Interviewer: How does a small helical protein grip a site that mixes oily side chains with polar and charged ones, spread over helix, strand and loop? That is the problem posed by this pyridoxamine 5'-phosphate oxidase N-terminal domain-containing protein from an unclassified Oleiphilus.

The target sequence is: MAKNPEISTEQIQTEIAELNEQIQTLQLATLGKDKEPCISYTPFLKTGSAYYIFISQLATHTHNLLAHPSLSILIIEDEDKSKNVFARKRLNLKCKAEELKQEDPEWNNILDGFEKRHGNTVKLLRSLPDFHLFRLTAVSGTYVKGFGQAFELTGDDIKHIKA

The starting minibinder, 84 residues long, is: MSEEERMAKDFFDAVSPFIREHADEIGPDLARSLAKAPEHRRKAASAQALIDFADDLRREFPDSEFARELADDTEGAYPMIFGQ

Predicted starting complex, target first:
Amino acid sequence: MAKNPEISTEQIQTEIAELNEQIQTLQLATLGKDKEPCISYTPFLKTGSAYYIFISQLATHTHNLLAHPSLSILIIEDEDKSKNVFARKRLNLKCKAEELKQEDPEWNNILDGFEKRHGNTVKLLRSLPDFHLFRLTAVSGTYVKGFGQAFELTGDDIKHIKA
Amino acid sequence: MSEEERMAKDFFDAVSPFIREHADEIGPDLARSLAKAPEHRRKAASAQALIDFADDLRREFPDSEFARELADDTEGAYPMIFGQ
């Protein structure tokens, strides 16, 4: 069974892309007041080299990112889809956030993608002045697909982490 | 113009195209009533104003499919609004 050609960079990149398409929301860890950790989740769009979230001023994580733009995100398969809860397929990324404004030339293109992915409600939200669009650029991370199948991500590099 | 009035105007400008876009689904009488309702119920433009508007429509037009669908869409947006 595991007679084992090494998993190629291209295969891992394909699996990550499939996970990004399959999972609709990401979980995020942001830094709150007094450097307290804050955990939350939101729908996301992966396009090009970045992740995007579109979040309102009513949410604590929005204020956190405006004050401190470092965060981690988790994209993880659902428990009922996993063969083993201890080895759920997942992507954990350390990111930097950059806020885009309505006058940014990419704004409409990104939000058109959000609308296509998450539906008609985005059309209502995208015109509201108290929503913020963040571009999340991954600095480093880990992709896990099973026991002993963990991969370190640094920029474009993918390395198998020996268990 | 106060900040609240400006924000309310921005909300009505944002919602009006959505109401017009769904006019075939809700009929001309209800569409005209909804266009007047946003102005009548002016609130600061915001995610909270959208929530309040959807709640007001369901209360005022309890048999409207459009009001039901807008409330459902607004509730479906709660992860983007609240992060819950």
């Amino acid at each position: 069974m595991a007679k084992n050609p090494e998993i190629s960079t291209e295969q891992i990149q394909t699996e990550i892309a499939e996970l990004n398409e399959q999972i609709q929301t990401l979980q995020l860890a942001t830094l709150g007041k007094d450097k307290e950790p804050c955990i939350s989740y939101t729908p996301f769009l992966k396009t090009g080299s970045a992740y995007y979230i579109f979040i309102s001023q009513l949410a604590t994580h929005t204020h956190n990112l405006l004050a401190h733009p470092s965060l981690s995100i988790l994209i993880i398969e659902d428990e009922d889809k996993s063969k083993n809860v201890f080895a759920r397929k997942r992507l954990n990324l350390k990111c930097k956030a950059e806020e885009l404004k309505q006058e940014d030339p990419e704004w409409n293109n990104i939000l058109d993608g959000f609308e296509k992915r998450h539906g008609n409600t985005v059309k209502l939200l995208r015109s509201l002045p108290d929503f913020h669009l963040f571009r999340l650029t991954a600095v480093s991370g880990t992709y896990v697909k099973g026991f002993g199948q963990a991969f370190e991500l640094t920029g474009d590099d993918i390395k198998h982490i020996k268990a | 113009m106060s900040e609240e009035e400006r924000m309310a105007k921005d909300f009505f400008d944002a919602v009006s195209p959505f109401i017009r876009e769904h006019a075939d689904e809700i009929g001309p009488d209800l569409a005209r009533s909804l266009a007047k309702a946003p102005e009548h119920r002016r609130k600061a433009a915001s995610a909270q104003a959208l929530i309040d508007f959807a709640d007001d429509l369901r209360r005022e037009f309890p048999d409207s499919e459009f009001a039901r669908e807008l409330a459902d869409d607004t509730e479906g947006a709660y992860p983007m609004i609240f992060g819950q």

Designer: Every verdict on binding here, like every structure, comes from computation rather than measurement. Each round makes one mutation in the incumbent, the best binder so far, and is judged against it.

Interviewer: What happens with leucine in place of Ala47, in helix 3?

Designer: It is predicted to be harmful. Alanine rests against the target's Leu58 and makes a backbone hydrogen bond to its Asp130. With leucine, no reliable binding pose emerges, perhaps for lack of room.

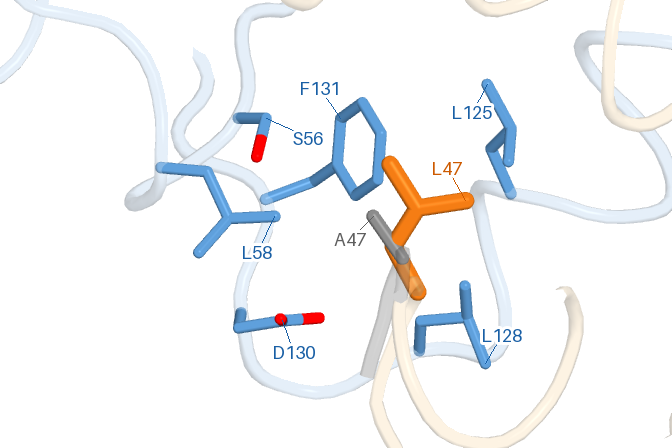
Leucine (orange) in place of Ala47 (gray), with target residues in blue, including Leu58 and Asp130. In every panel, a dashed line is a polar contact in that particular model; some don't hold up in repeat predictions, and the text doesn't count them.

Interviewer: And tryptophan in place of Phe18, in helix 1?

Designer: That is predicted to be harmless, with no real gain, so phenylalanine stays. Both rings lie against the target's Leu124, and the larger one finds no new partner.

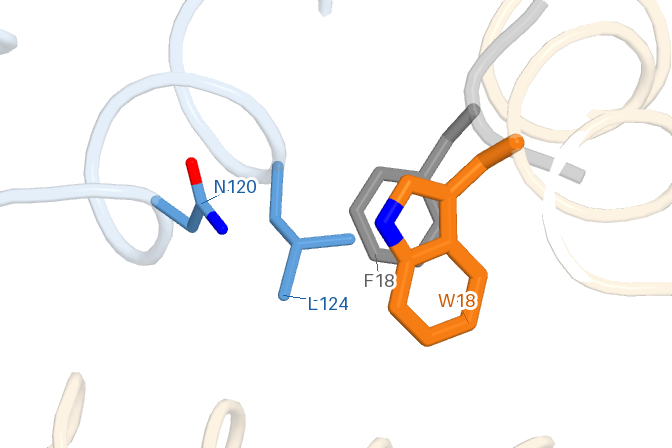
Tryptophan in place of Phe18, beside target Asn120 and Leu124.

Interviewer: What about threonine in place of Met80, in helix 4?

Designer: The mutation is computed to be unfavorable. Methionine nestles among the target's Pro43, Phe114, His118, Val122 and Leu125, and shares a backbone hydrogen bond with its Ser56. The variant cannot be placed confidently; short, polar threonine probably fails to fill this largely hydrophobic pocket.

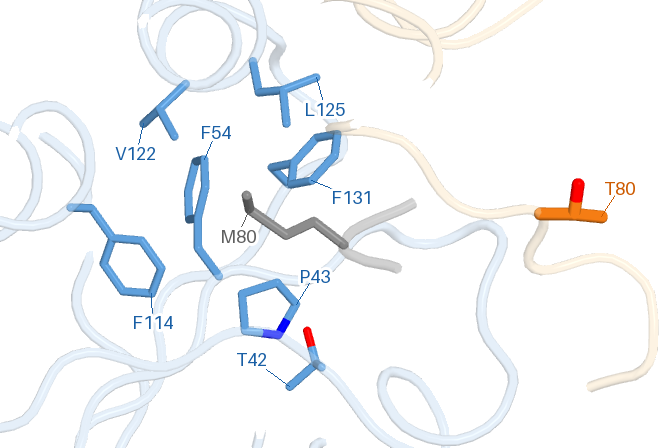
Threonine in place of Met80, overlaid on the earlier pose near target Pro43, Phe114 and Leu125.

Interviewer: How does methionine in place of Ala47 fare?

Designer: It is predicted to be harmful. Where alanine meets the target's Leu58 and Asp130, methionine leaves the pose uncertain. Branched and flexible replacements both lose, which suggests that size is the trouble.

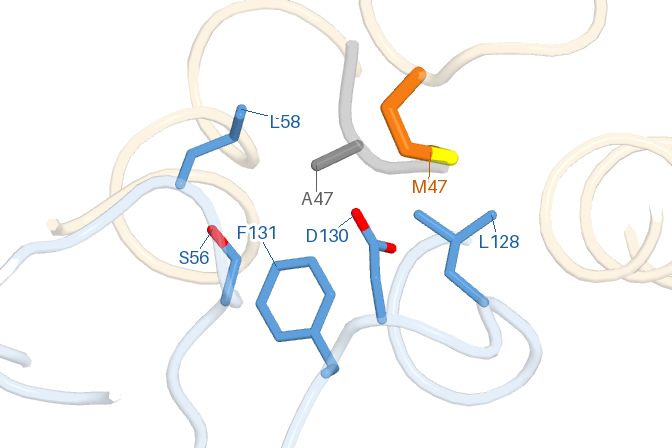
Methionine in place of Ala47, overlaid on the earlier pose near target Leu58 and Asp130.

Interviewer: And glutamine in place of Ile81, in helix 4?

Designer: This is computed to be unfavorable. Isoleucine makes a backbone hydrogen bond to the target's Ser56 and sits against its Leu58, Leu125 and Phe131. Glutamine yields no dependable complex, plausibly because burying an amide among those nonpolar groups is costly.

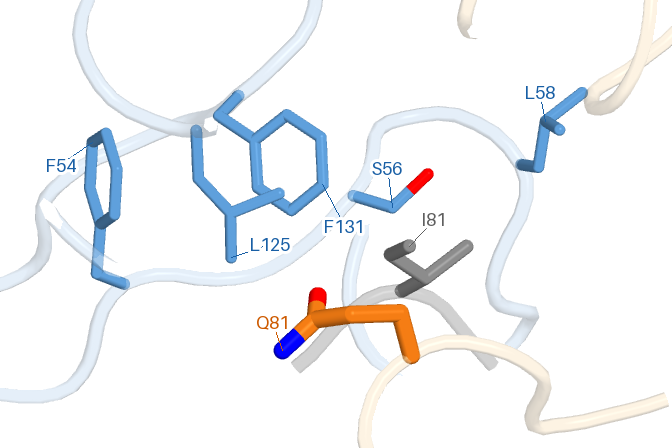
Glutamine in place of Ile81, near target Ser56, Leu58, Leu125 and Phe131.

Interviewer: What does isoleucine in place of Leu50 do in helix 3?

Designer: The swap is predicted to be harmful. Leucine contacts the target's Leu124, while the variant has no convincing pose. Both are oily and equal in size, so branching nearer the backbone may spoil the fit or the helix.

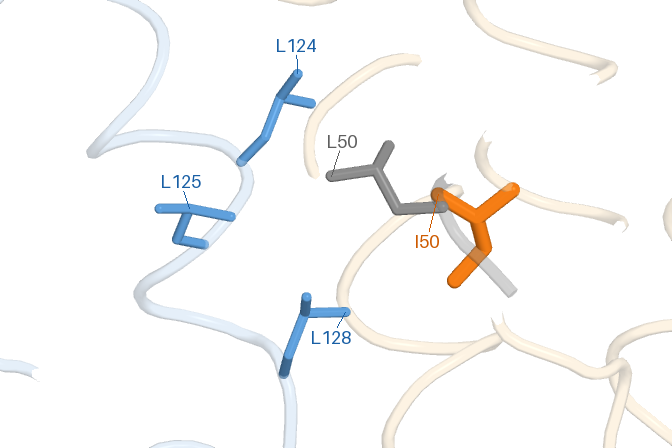
Isoleucine in place of Leu50, overlaid on the earlier pose near target Leu124, Leu125 and Leu128.

Interviewer: And leucine in place of Gly83, in the tail?

Designer: That is computed to be unfavorable. Glycine only grazes the target's Ser40, Tyr41, Ala59 and His61, yet leucine leaves the binder's placement in doubt. The tail may need glycine's smallness or backbone freedom.

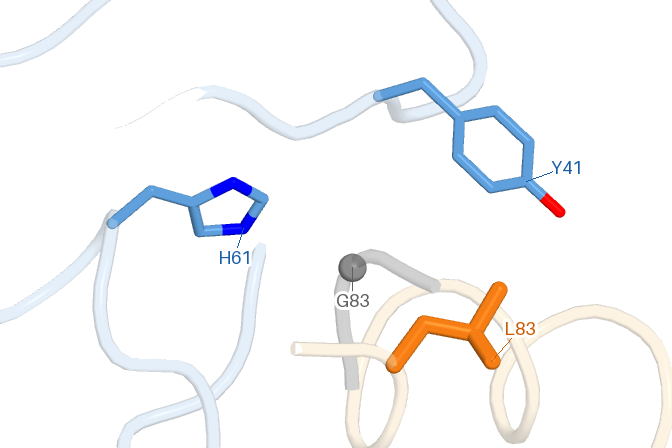
Leucine in place of Gly83, overlaid on the earlier pose near target Tyr41 and His61.

Interviewer: What comes of leucine in place of Met80?

Designer: It is predicted to be harmful. Methionine's fit around the target's Pro43, Phe114 and Leu125 gives way to an unreliable pose. Taken with threonine, this suggests the pocket needs a long, flexible chain as well as hydrophobicity.

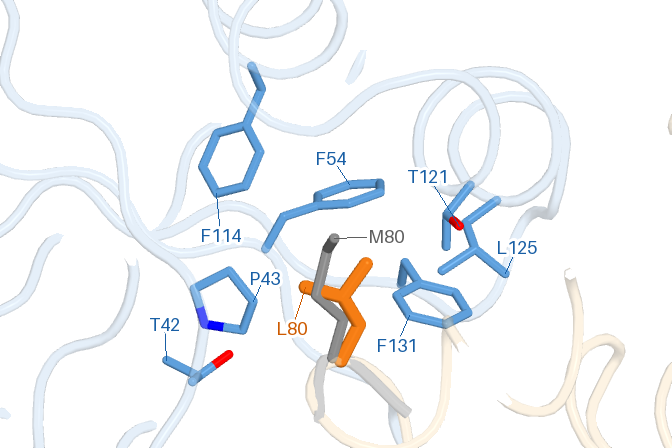
Leucine in place of Met80, near target Pro43, Phe114 and Leu125.

Interviewer: How about phenylalanine in place of Gln48, in helix 3?

Designer: This mutation is computed to be unfavorable. Glutamine leans on the target's Leu58, and with phenylalanine no trustworthy arrangement appears. A ring could suit a leucine neighbor, so the contacts don't explain this.

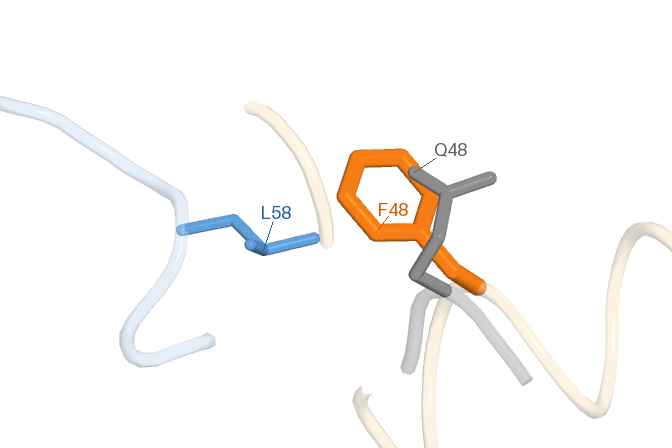
Phenylalanine in place of Gln48, beside target Leu58.

Interviewer: And tyrosine in place of Gln84, at the C-terminus?

Designer: The computed effect is about neutral. Either residue merely brushes the target's Tyr41, and an added contact between binder Met80 and target Phe54 brings no clear benefit. The starting design remains the incumbent.

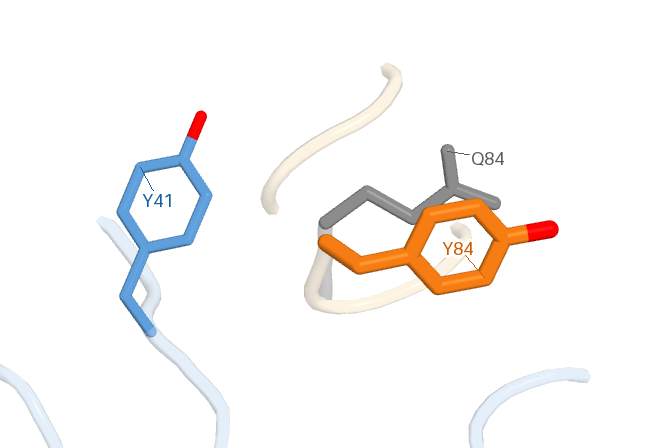
Tyrosine in place of Gln84, beside target Tyr41.

Interviewer: What about alanine in place of Gly76, in helix 4?

Designer: It is predicted to be very helpful, and this variant becomes the incumbent. Glycine has no consistent target contact, whereas alanine's methyl meets the target's Thr121. Alanine also favors helices, so it may steady helix 4.

The whole pose shifts too. In binder helix 1, Glu3 and Met7 now reach target Leu58, and Arg6 forms a salt bridge with target Asp130. Meanwhile binder Ala45 leaves target Pro129, Ala47 loses its hydrogen bond to target Asp130, and Leu50 leaves target Leu124. The gain may owe as much to this rearrangement as to the methyl's own contact.

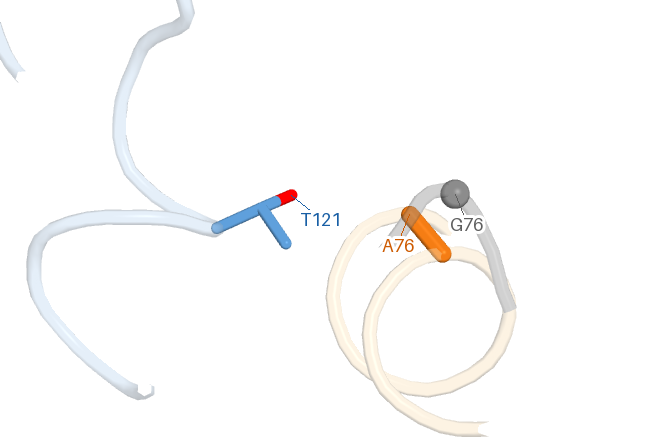
Alanine in place of Gly76, beside target Thr121.

Interviewer: And alanine in place of Val15, in helix 1?

Designer: That is computed to be strongly unfavorable, so valine stays. Both residues only skim the target's Leu124, but helix 4 changes: binder Asp73, Ala76 and Met80 lose their packing against target Asn120, Thr121 and Leu125, respectively, although Met80 picks up target Leu58. Valine may brace the binder's own fold.

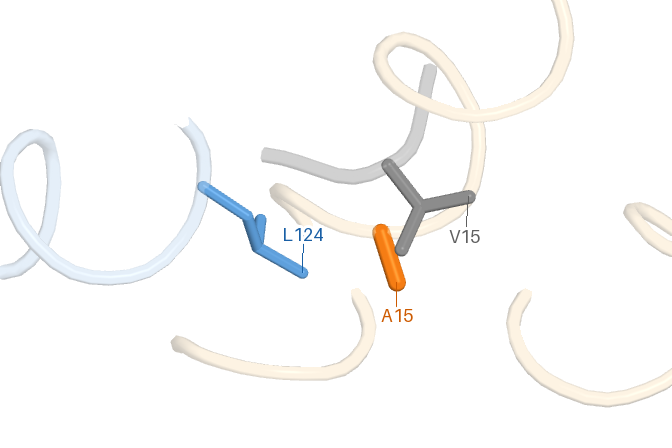
Alanine in place of Val15, beside target Leu124.

Interviewer: What happens with proline in place of Ala14, next door?

Designer: It is predicted to be very harmful. Alanine lightly touches the target's Leu124, Ser127 and Leu128, and proline gives no credible pose. Lacking a backbone amide hydrogen, proline probably disrupts helix 1.

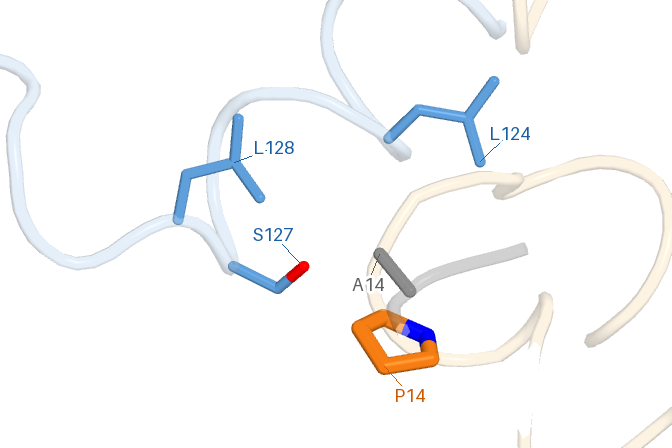
Proline in place of Ala14, overlaid on the earlier pose near target Leu124, Ser127 and Leu128.

Interviewer: How does leucine in place of Glu3 fare, early in helix 1?

Designer: It is computed to be favorable and is carried forward. Glutamate contacts only the target's Leu58, while leucine also reaches its Gln57 and Asp130. A nonpolar chain likely covers Leu58 better, and removing a negative charge near Asp130 may help.

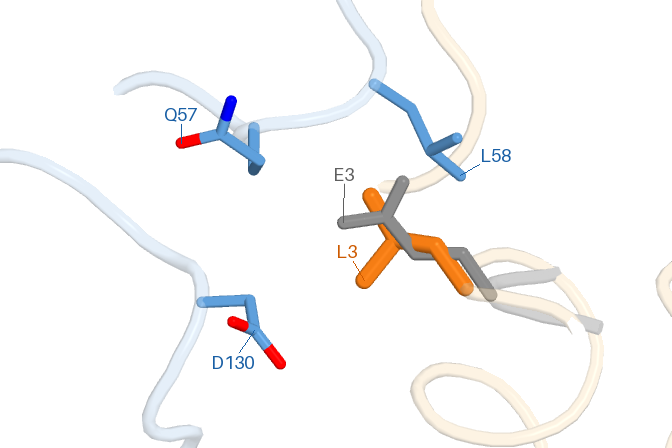
Leucine in place of Glu3, near target Gln57, Leu58 and Asp130.

Interviewer: And tyrosine in place of Ile81?

Designer: This is predicted to be severely harmful, and the incumbent stands. The backbone hydrogen bond to target Ser56 and the contact with target Phe131 survive, but tyrosine trades the target's Leu125 for its Leu128 and Asp130. Binder Asp10 gains a contact with target Asp130, while binder Leu3 loses target Gln57 and Asp130, and binder Met7 loses target Phe131. The bulky, polar-tipped ring seems to crowd out helix 1.

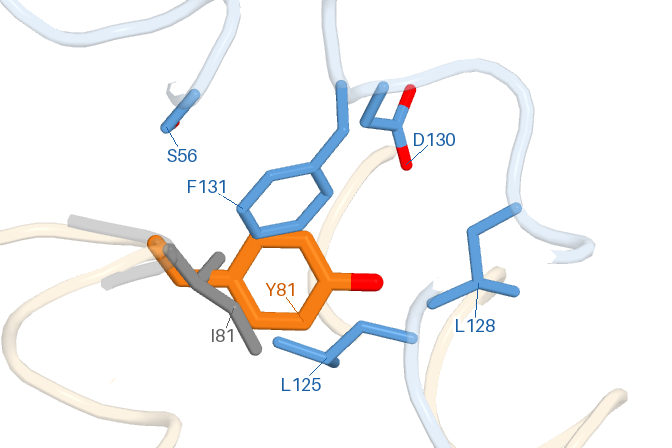
Tyrosine in place of Ile81, near target Ser56, Leu125, Leu128, Asp130 and Phe131.

Interviewer: What about leucine in place of Ala35, in helix 2?

Designer: The mutation is predicted to be helpful and joins the incumbent. Neither residue keeps any contact with the target, so the interface offers no explanation. Better packing within the binder is one possibility.

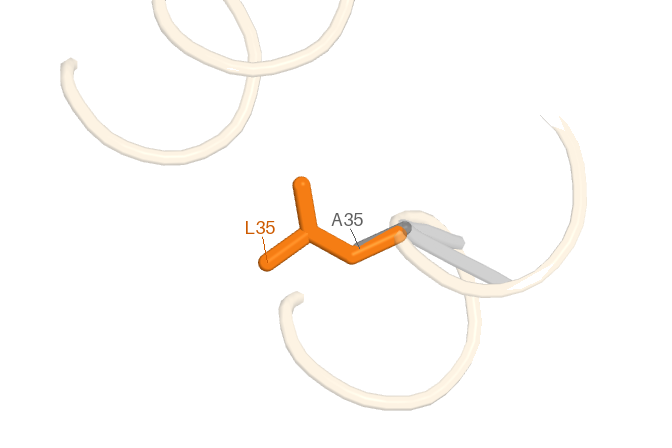
Leucine in place of Ala35, with no target residue close enough to draw.

Interviewer: Which design is best overall?

Designer: The one combining alanine in place of Gly76, leucine in place of Glu3 and leucine in place of Ala35. Its interface is confidently modelled, and its predicted binding is far better than the starting design's.

Its sequence is: MSLEERMAKDFFDAVSPFIREHADEIGPDLARSLLKAPEHRRKAASAQALIDFADDLRREFPDSEFARELADDTEAAYPMIFGQ

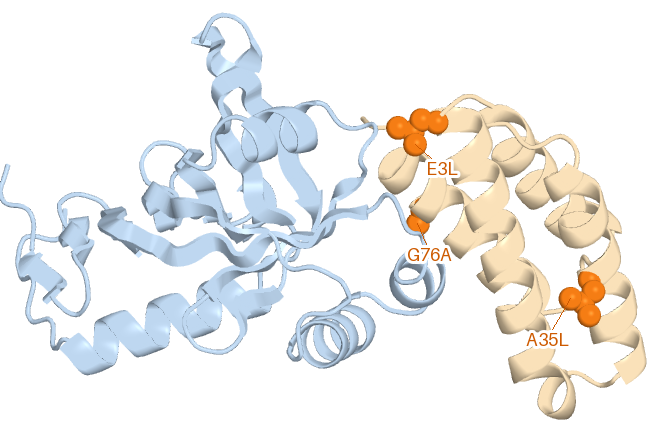
The final complex, with the target pale blue, the binder pale orange and side chains that differ from the start as orange spheres.

Interviewer: So what does this target want from a binder?

Designer: The predictions favor closely fitted hydrophobic side chains on helices 1 and 4. In helix 4, that means flexible Met80 against the target's Pro43, Leu125 and Phe131, and aliphatic Ile81 against its Leu125, Leu128 and Phe131, with a backbone hydrogen bond to its Ser56. The binder's small Ala76 and Ala77 meet target Thr121 and Leu125. Binder Leu3, Met7 and Phe82 cover target Leu58, while binder Phe11 and Phe18 put rings on target Leu124.

Polar contacts complete the modelled interface: binder Arg6 and Glu21 form salt bridges with target Asp130 and Lys123, and binder Asp73 hydrogen bonds to target Thr121. Binder Asp10 rests on target Pro129, though near the like charge of Asp130.

The predictions also favor valine at binder position 15 and leucine at 35, despite little or no target contact. They argue against threonine or leucine at 80, polar or bulky replacements at 81, and proline at 14. In the starting pose, at least, they also disfavor enlarging Ala47 or Gly83, a phenylalanine at 48 and an isoleucine at 50.